The target is the bacterial dual-specificity RNA pseudouridine synthase RluF.

Target sequence: MTLSEPVRLSKRMAELGLCSRREADVYIENGWVRVNGTPAVLGQKVSPNDRIDLDKRAHQQQAQRVTILLNKPVGFVSGQPEKNYRAAAELISEANRWQGDHSRIDFQPQHLRGLAPAGRLDIDSVGLLVLTQDGRIAKQLIGEHSNSEKEYLVRVRGNLSEQGLALLNHGLSLDGEALRPAKVTWQNADQLRFILKQGKKRQIRRMCELVGLRVVGLKRVRIGRVRLGNLPEGQWRYLAPNERF

Starting nanobody, numbered sequentially rather than by an antibody scheme: EVQLVESGGGVVQPGRSLRLSCAASGFRLWIRSMHWVRQAPGKGLEWIGNIQPTGSTNYNPSLKSLVTISRDDSTNTLYLQMNSLRAEDTAIYYCARKGGWYSDHSDLRALGYWGKGTLVTVSS

Structure prediction before any mutation:
Amino acid sequence: MTLSEPVRLSKRMAELGLCSRREADVYIENGWVRVNGTPAVLGQKVSPNDRIDLDKRAHQQQAQRVTILLNKPVGFVSGQPEKNYRAAAELISEANRWQGDHSRIDFQPQHLRGLAPAGRLDIDSVGLLVLTQDGRIAKQLIGEHSNSEKEYLVRVRGNLSEQGLALLNHGLSLDGEALRPAKVTWQNADQLRFILKQGKKRQIRRMCELVGLRVVGLKRVRIGRVRLGNLPEGQWRYLAPNERF
Amino acid sequence: EVQLVESGGGVVQPGRSLRLSCAASGFRLWIRSMHWVRQAPGKGLEWIGNIQPTGSTNYNPSLKSLVTISRDDSTNTLYLQMNSLRAEDTAIYYCARKGGWYSDHSDLRALGYWGKGTLVTVSS
């Protein structure tokens, strides 16, 4: 969607995935932001076609941002803590880092600051959760124009007809809206494999209900090109510098 | 590798108390819901209760006044305190954890990691 009215520069910078709004204010105050070649000021408004350039020093700070991959266990919330539930972010500690993390990134306490989930998993789901300091990754994964594939293993109970499987691939509607095509195949006798490019609330569970199946386990194993792999449940690793979603 | 080892069973007189232990390795107890289950001779499995990552406990209503589940995160040990034991409490007692990526609300069939059990015999 294109905004027709000017917006604050810091908000626009965050919308473009250049940095957070708070970081944008700091960069503007430091003189590190130019709009159409002119040094920007705090509170400045910009239009969609205005060119926004970051100083090399702002780029260097953004390059130090980390992205964390967590194998989220059941019972942890992806975002802010809720009553009676612990947040998945509590699992991101130096002691809980997977020893198989080959990223060669040295843990630093500032890596815990400003981590935001880039996508969510339900409290009763397991698997790959991305937490990131990098607004570009957040935009890529959950932005308005995101097209990232998400792959799931789904344990089911019940009987699925050939017509039901065809509907899981295409033909179902949720919330009065036709679903985009998915790729759904049997992994084995009681597990389905789902590949989706959309993520409505509890989508897989609701799709399965419509075809007579009950979901008894759900694990996200891939987002884009990044796989959960051997990352143990409840542990985390850094996204390596050469890894892309 | 996930391992669960129960201990503390034995012969105990009616009316007495007993505390069972479950030593866990290969994972941290506090990130999982942990369960106690028992099986009396010739009978099916009976769920006793669980303890959640928050420390909250849930109990089988028929056993609620007789048992307390706790854990010590520093020693990675789960406990079952049983009071006022009766002959019908004679059973093999297991600690258990759900296997793989099943929901915590799955039935007993989803408990994929079990200890060998410890026998409690309540007899005069």
């Amino acid at each position: 969607m294109t905004l027709s009215e000017p917006v604050r520069l810091s908000k626009r910078m965050a919308e473009l995935g250049l940095c957070s709004r708070r970081e944008a204010d700091v960069y503007i105050e430091n003189g590190w932001v130019r709009v159409n070649g002119t040094p920007a000021v705090l509170g400045q408004k910009v239009s969609p076609n205005d060119r926004i350039d970051l100083d090399k020093r702002a780029h260097q700070q953004q390059a130090q941002r980390v992205t964390i991959l967590l194998n989220k266990p059941v019972g942890f919330v992806s975002g802010q803590p809720e009553k009676n539930y612990r947040a998945a972010a509590e699992l991101i500690s130096e002691a809980n880092r997977w020893q198989g993390d080959h990223s060669r990134i040295d843990f630093q306490p500032q890596h815990l600051r400003g981590l935001a989930p880039a996508g969510r998993l339900d409290i009763d789901s397991v698997g790959l959760l991305v937490l990131t300091q990098d607004g570009r990754i957040a935009k890529q994964l959950i932005g308005e124009h995101s097209n990232s594939e998400k792959e799931y293993l789904v344990r089911v109970r019940g009987n699925l007809s050939e017509q039901g499987l065809a509907l899981l691939n295409h033909g179902l509607s949720l919330d009065g809206e036709a679903l985009r095509p998915a790729k759904v195949t049997w992994q084995n006798a009681d597990q389905l494999r789902f590949i989706l490019k959309q993520g409505k609330k509890r989508q897989i569970r609701r799709m399965c209900e419509l075809v007579g199946l009950r979901v008894v386990g759900l694990k996200r194993v891939r987002i884009g090109r990044v796989r959960l792999g051997n990352l143990p449940e409840g542990q985390w690793r850094y996204l390596a510098p050469n890894e892309r979603f | 590798e996930v391992q669960l080892v129960e201990s503390g069973g034995g012969v105990v007189q009616p009316g007495r108390s007993l505390r069972l232990s479950c030593a866990a390795s290969g994972f941290r107890l506090w990130i999982r819901s942990m369960h106690w289950v028992r099986q009396a001779p010739g009978k099916g499995l009976e769920w006793i209760g669980n303890i959640q990552p928050t420390g909250s406990t849930n109990y089988n209503p028929s056993l609620k006044s007789l048992v307390t589940i706790s854990r010590d995160d520093s020693t990675n040990t789960l406990y079952l305190q049983m009071n006022s034991l009766r002959a019908e409490d004679t059973a093999i007692y297991y600690c258990a954890r759900k296997g793989g990526w099943y929901s915590d609300h799955s039935d007993l069939r989803a408990l994929g990691y079990w200890g060998k059990g410890t026998l409690v015999t309540v007899s005069s």

All structures and binding outcomes here are computed predictions, not measurements.

The first round changes binder Ile31 to Val in CDR1, where the isoleucine rests against target Phe76. Predicted affinity worsens, so the starting design remains the template, the best design so far and the basis for the next change. The variant has no reliably modelled pose, but valine is one carbon smaller and may cover the phenyl ring less well.

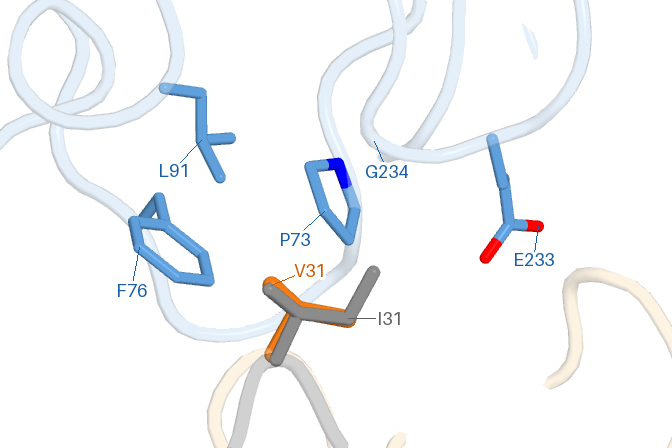
Ile31 to Val, with the old side chain gray, the new one orange, and target residues including Phe76 and Leu91 blue. Throughout, dashed lines are the polar contacts of just the one model drawn; the discussion ignores those that don't recur across predictions.

Round two changes Trp30 to Leu, replacing a CDR1 indole that lies against target Phe76, Arg86 and Leu91. The prediction places this variant below the template. Its contacts are uncertain, though leucine plausibly lacks the broad, flat face needed to span these residues.

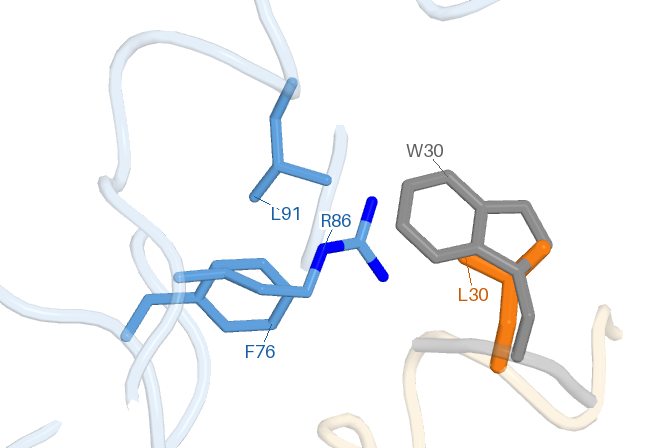
Trp30 to Leu, beside target Phe76, Arg86 and Leu91.

Round three changes Tyr102 to Ile in CDR3, where the tyrosine meets target Arg155 and Val216. The variant behaves in the model as a compromised binder, with no dependable placement. An aromatic ring can lie flat along an arginine, which a branched aliphatic chain may imitate poorly.

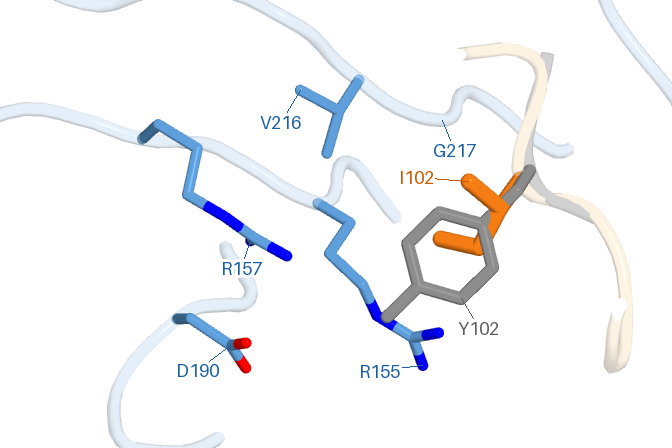
Tyr102 to Ile, near target Arg155, Arg157 and Val216.

Round four pairs Trp30 to Val with Gly100 to Asn. The tryptophan covers target Phe76, Arg86 and Leu91, while the CDR3 glycine only grazes target Glu233. The pair is expected to leave the nanobody binding less tightly. No clear pose emerges; losing the indole could be enough to explain the decline, but the asparagine's share is unknown.

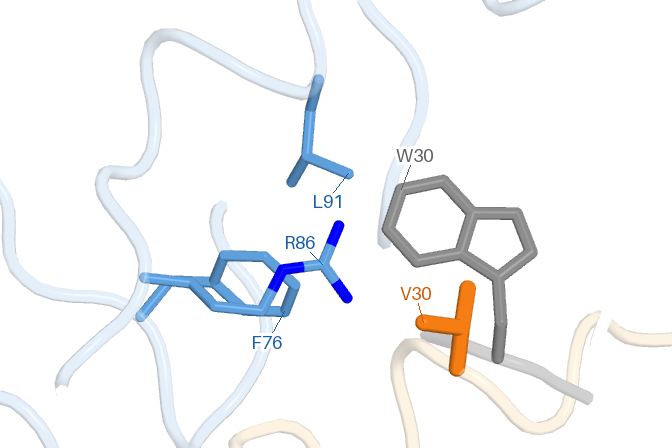
Trp30 to Val, beside target Phe76, Arg86 and Leu91.

Round five changes Tyr102 to Leu, again replacing the ring that contacts target Arg155 and Val216. Computed affinity falls, and the new contacts cannot be assigned. Since leucine and isoleucine both fall short, hydrophobic bulk alone seems insufficient, wherever the chain branches.

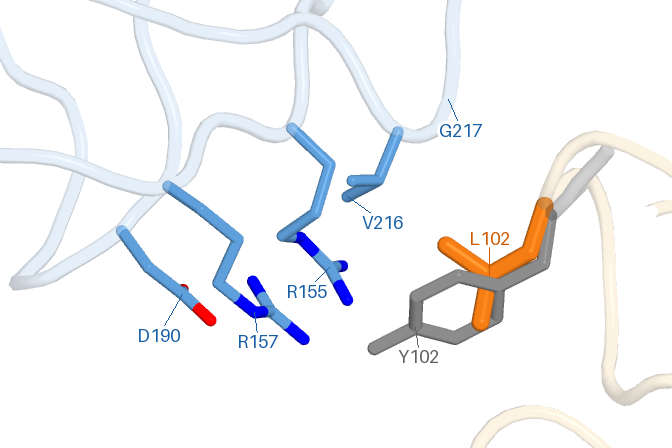
Tyr102 to Leu, near target Arg155, Arg157 and Val216.

Round six combines Arg28 to Asn with Ile31 to Ala. The arginine has no lasting contact with the target, whereas the isoleucine touches target Phe76. Modelling ranks the pair below the template and leaves its position unsettled. Shortening residue 31 is the likelier cause, given the valine result, although neither change is tested alone.

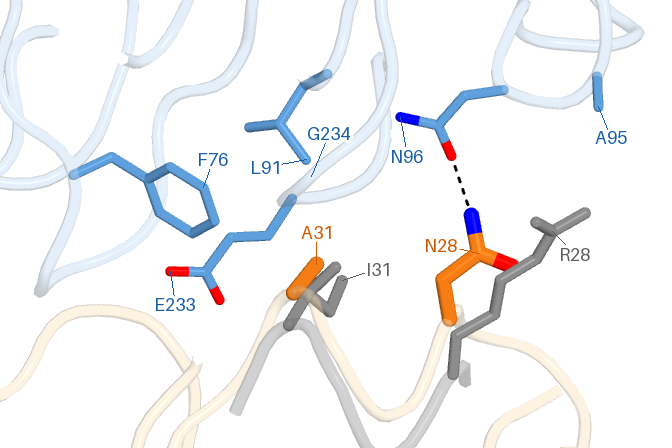
Arg28 to Asn and Ile31 to Ala, with target Phe76, Leu91, Ala95 and Asn96.

Round seven changes Tyr102 to Phe, removing only the hydroxyl from the side chain that meets target Arg155 and Val216. The variant is predicted to be a poorer binder, and its pose is uncertain. The hydroxyl therefore appears to matter, though the template's contacts show no hydrogen bond that would explain why.

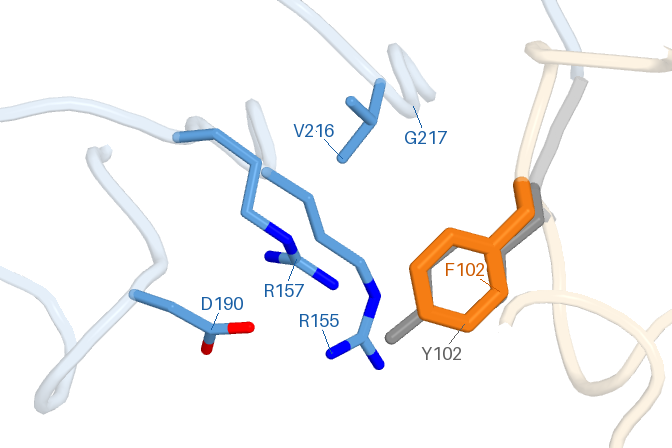
Tyr102 to Phe, near target Arg155, Asp190 and Val216.

Round eight changes Gly100 to His, at a position that brushes target Glu233. The expected result is looser binding than the template's. Without a trustworthy pose the cause stays open: the imidazole may find no suitable partner, or the loop in this template may benefit from glycine's flexibility.

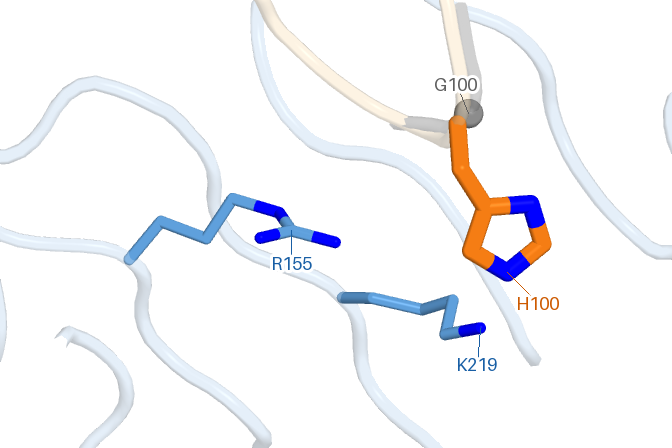
Gly100 to His, with target Arg155 and Lys219.

Round nine joins Ile31 to Ala with Tyr102 to Phe, altering the contact with target Phe76 and that with target Arg155 and Val216. Predicted affinity worsens sharply. The complex cannot be modelled with confidence, but weakening CDR1 and CDR3 together plausibly leaves neither loop able to compensate for the other.

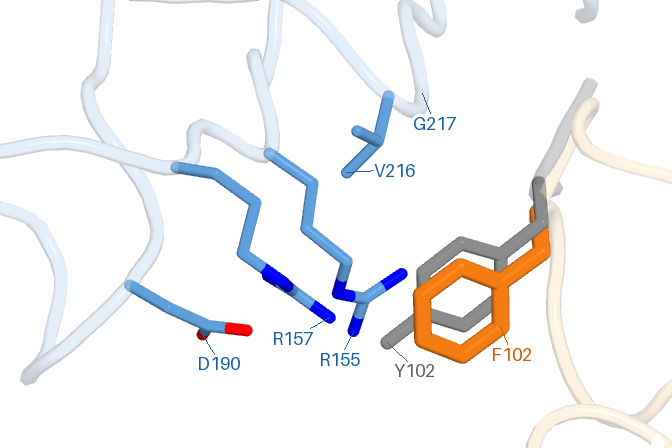
Tyr102 to Phe, with target Arg155, Arg157 and Val216.

Round ten changes Trp30 to Phe and Ile31 to Lys. Both original residues lean on target Phe76, and the tryptophan also reaches target Arg86 and Leu91. The prediction puts the pair far below the template, with no settled binding geometry. A smaller ring and a charge beside a nonpolar patch could each contribute.

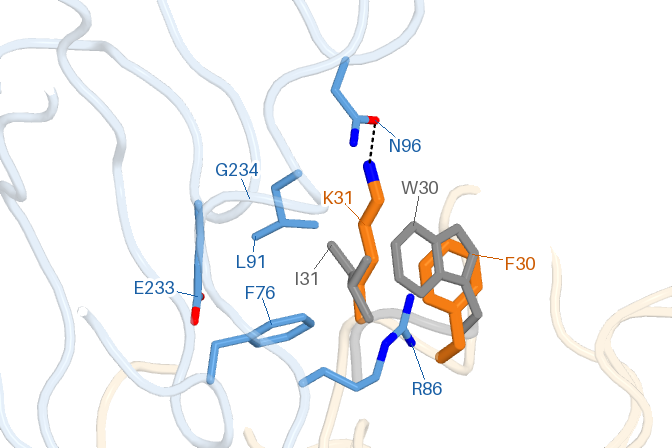
Trp30 to Phe and Ile31 to Lys, near target Phe76, Arg86, Leu91 and Glu233.

Round eleven changes Thr54 to Ser in CDR2, where the threonine skims target Asn84 and Arg86. The variant behaves in the model as an improved binder and becomes the template. Ser54 settles against target Asn84 and hydrogen bonds to its backbone. Removing the methyl group probably lets the hydroxyl approach at a better angle.

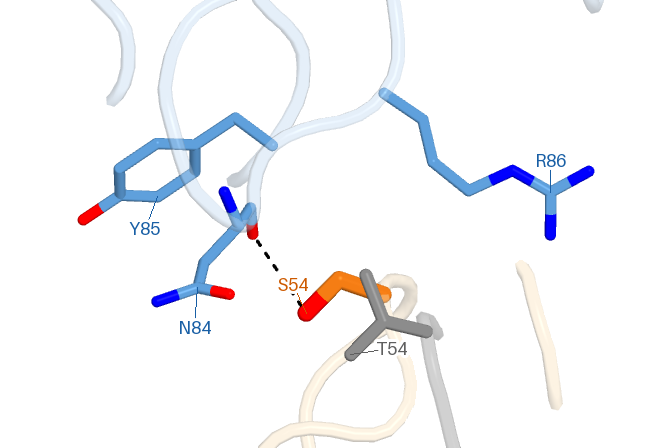
Thr54 to Ser, beside target Asn84, Tyr85 and Arg86.

Round twelve applies Arg32 to Lys and Pro53 to Tyr to this template. The arginine lies against target Glu233 and forms a salt bridge with it, while the proline touches target Phe76. The nanobody is expected to bind far less tightly, and neither change is kept. Lys32 retains the salt bridge but not the packing, Tyr53 contacts target Val74, Gly75 and Phe76, and binder Ser54 loses its hydrogen bond to target Asn84. Exchanging a rigid proline for a large ring may displace CDR2, though the lysine could share the blame.

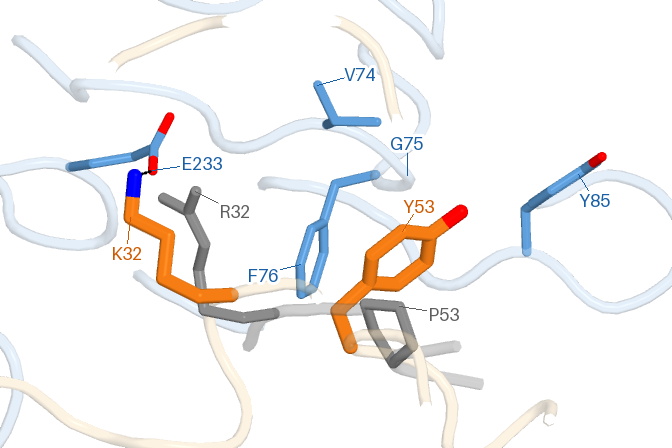
Arg32 to Lys and Pro53 to Tyr, with target Val74, Gly75, Phe76 and Glu233.

Round thirteen changes Ser33 to Tyr and Ser54 to Gly. Ser33 has no consistent target partner, while Ser54 touches target Asn84 and bonds to its backbone. Predicted affinity improves, and both changes enter the template. Tyr33 lies over target Val74 and Gly75, and Gly54 keeps only glancing contact with target Asn84 and Arg86. Binder Gln52 now bonds to the Asn84 backbone, and binder Ile31 renews its contact with target Phe76. The pair may succeed by covering more surface while a neighbor takes over the lost hydrogen bond.

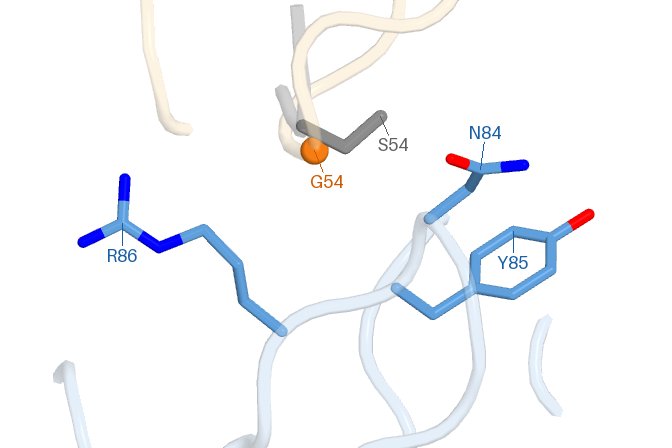
Ser54 to Gly, beside target Asn84, Tyr85 and Arg86.

Round fourteen changes Gly100 to Tyr and Asp104 to Glu in CDR3. The glycine scarcely reaches target Glu233, and the aspartate makes no stable target contact. Modelling places the pair above the template, and both changes are kept. Tyr100 hydrogen bonds to target Asn71, fits against target Val126, Lys219 and Glu233, and bonds through its backbone to target Arg155. Glu104 touches target Val74 and bonds through its backbone to target Asp124.

Nearby, binder Ser103 trades its bond to the Asp124 backbone for one to the side chain and nestles against target Val216. Binder His105 also meets Asp124, while binder Ile31 loses a contact with target Leu91. Tyrosine's reach and hydroxyl may supply what histidine and asparagine could not, but Glu104 and the altered template prevent crediting it alone.

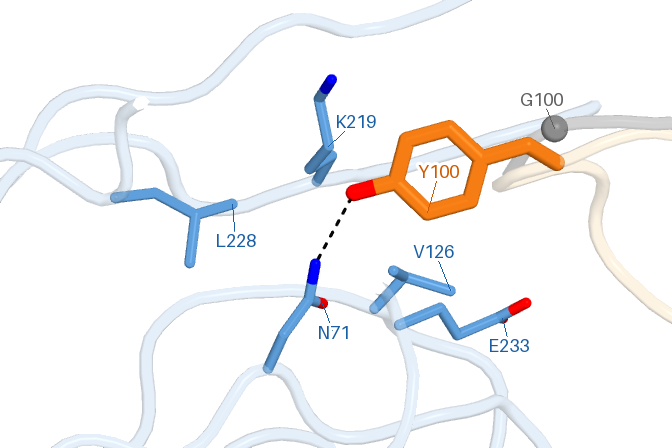
Gly100 to Tyr, among target Asn71, Val126, Lys219, Leu228 and Glu233.

The best design overall carries Tyr33, Gly54, Tyr100 and Glu104. It is predicted to bind far better than the starting nanobody, with a confidently modelled interface.

Its sequence: EVQLVESGGGVVQPGRSLRLSCAASGFRLWIRYMHWVRQAPGKGLEWIGNIQPGGSTNYNPSLKSLVTISRDDSTNTLYLQMNSLRAEDTAIYYCARKGYWYSEHSDLRALGYWGKGTLVTVSS

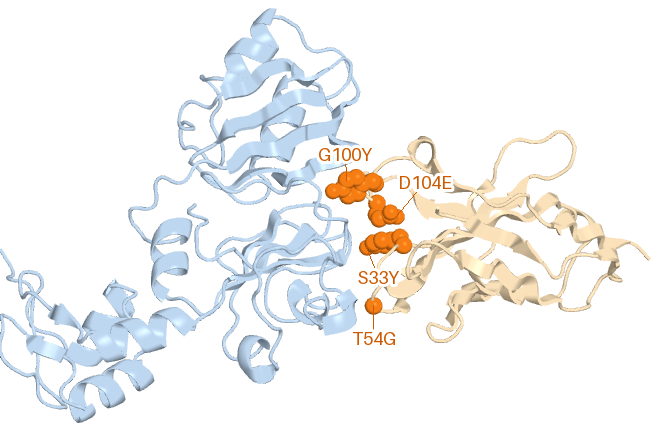
The final complex, with the target pale blue, the binder pale orange, and side chains that differ from the start as orange spheres.

The predictions favor a binder that holds two regions of RluF at once. Around target Phe76, they call for a broad indole at binder position 30 and a full-sized hydrophobic isoleucine at 31, supported by Pro53 and by the salt bridge from Arg32 to target Glu233. Tyr33 with Gly54 extends this patch, and a hydrogen bond to the backbone of target Asn84 seems worth preserving, whether it comes from binder position 52 or 54.

In CDR3, Trp101, which is never varied, spreads across the target strands bearing Leu153 to Arg155 and Gly217 to Lys219, while Ser103 pairs backbone to backbone with target Val216. Binder position 102 prefers tyrosine, hydroxyl included, and Tyr100 with Glu104 adds both packing and hydrogen bonds. The predictions disfavor smaller side chains at 30 or 31, purely nonpolar replacements at 102, and histidine at 100, and they weigh heavily against Ala31 with Phe102, Phe30 with Lys31, and Lys32 with Tyr53.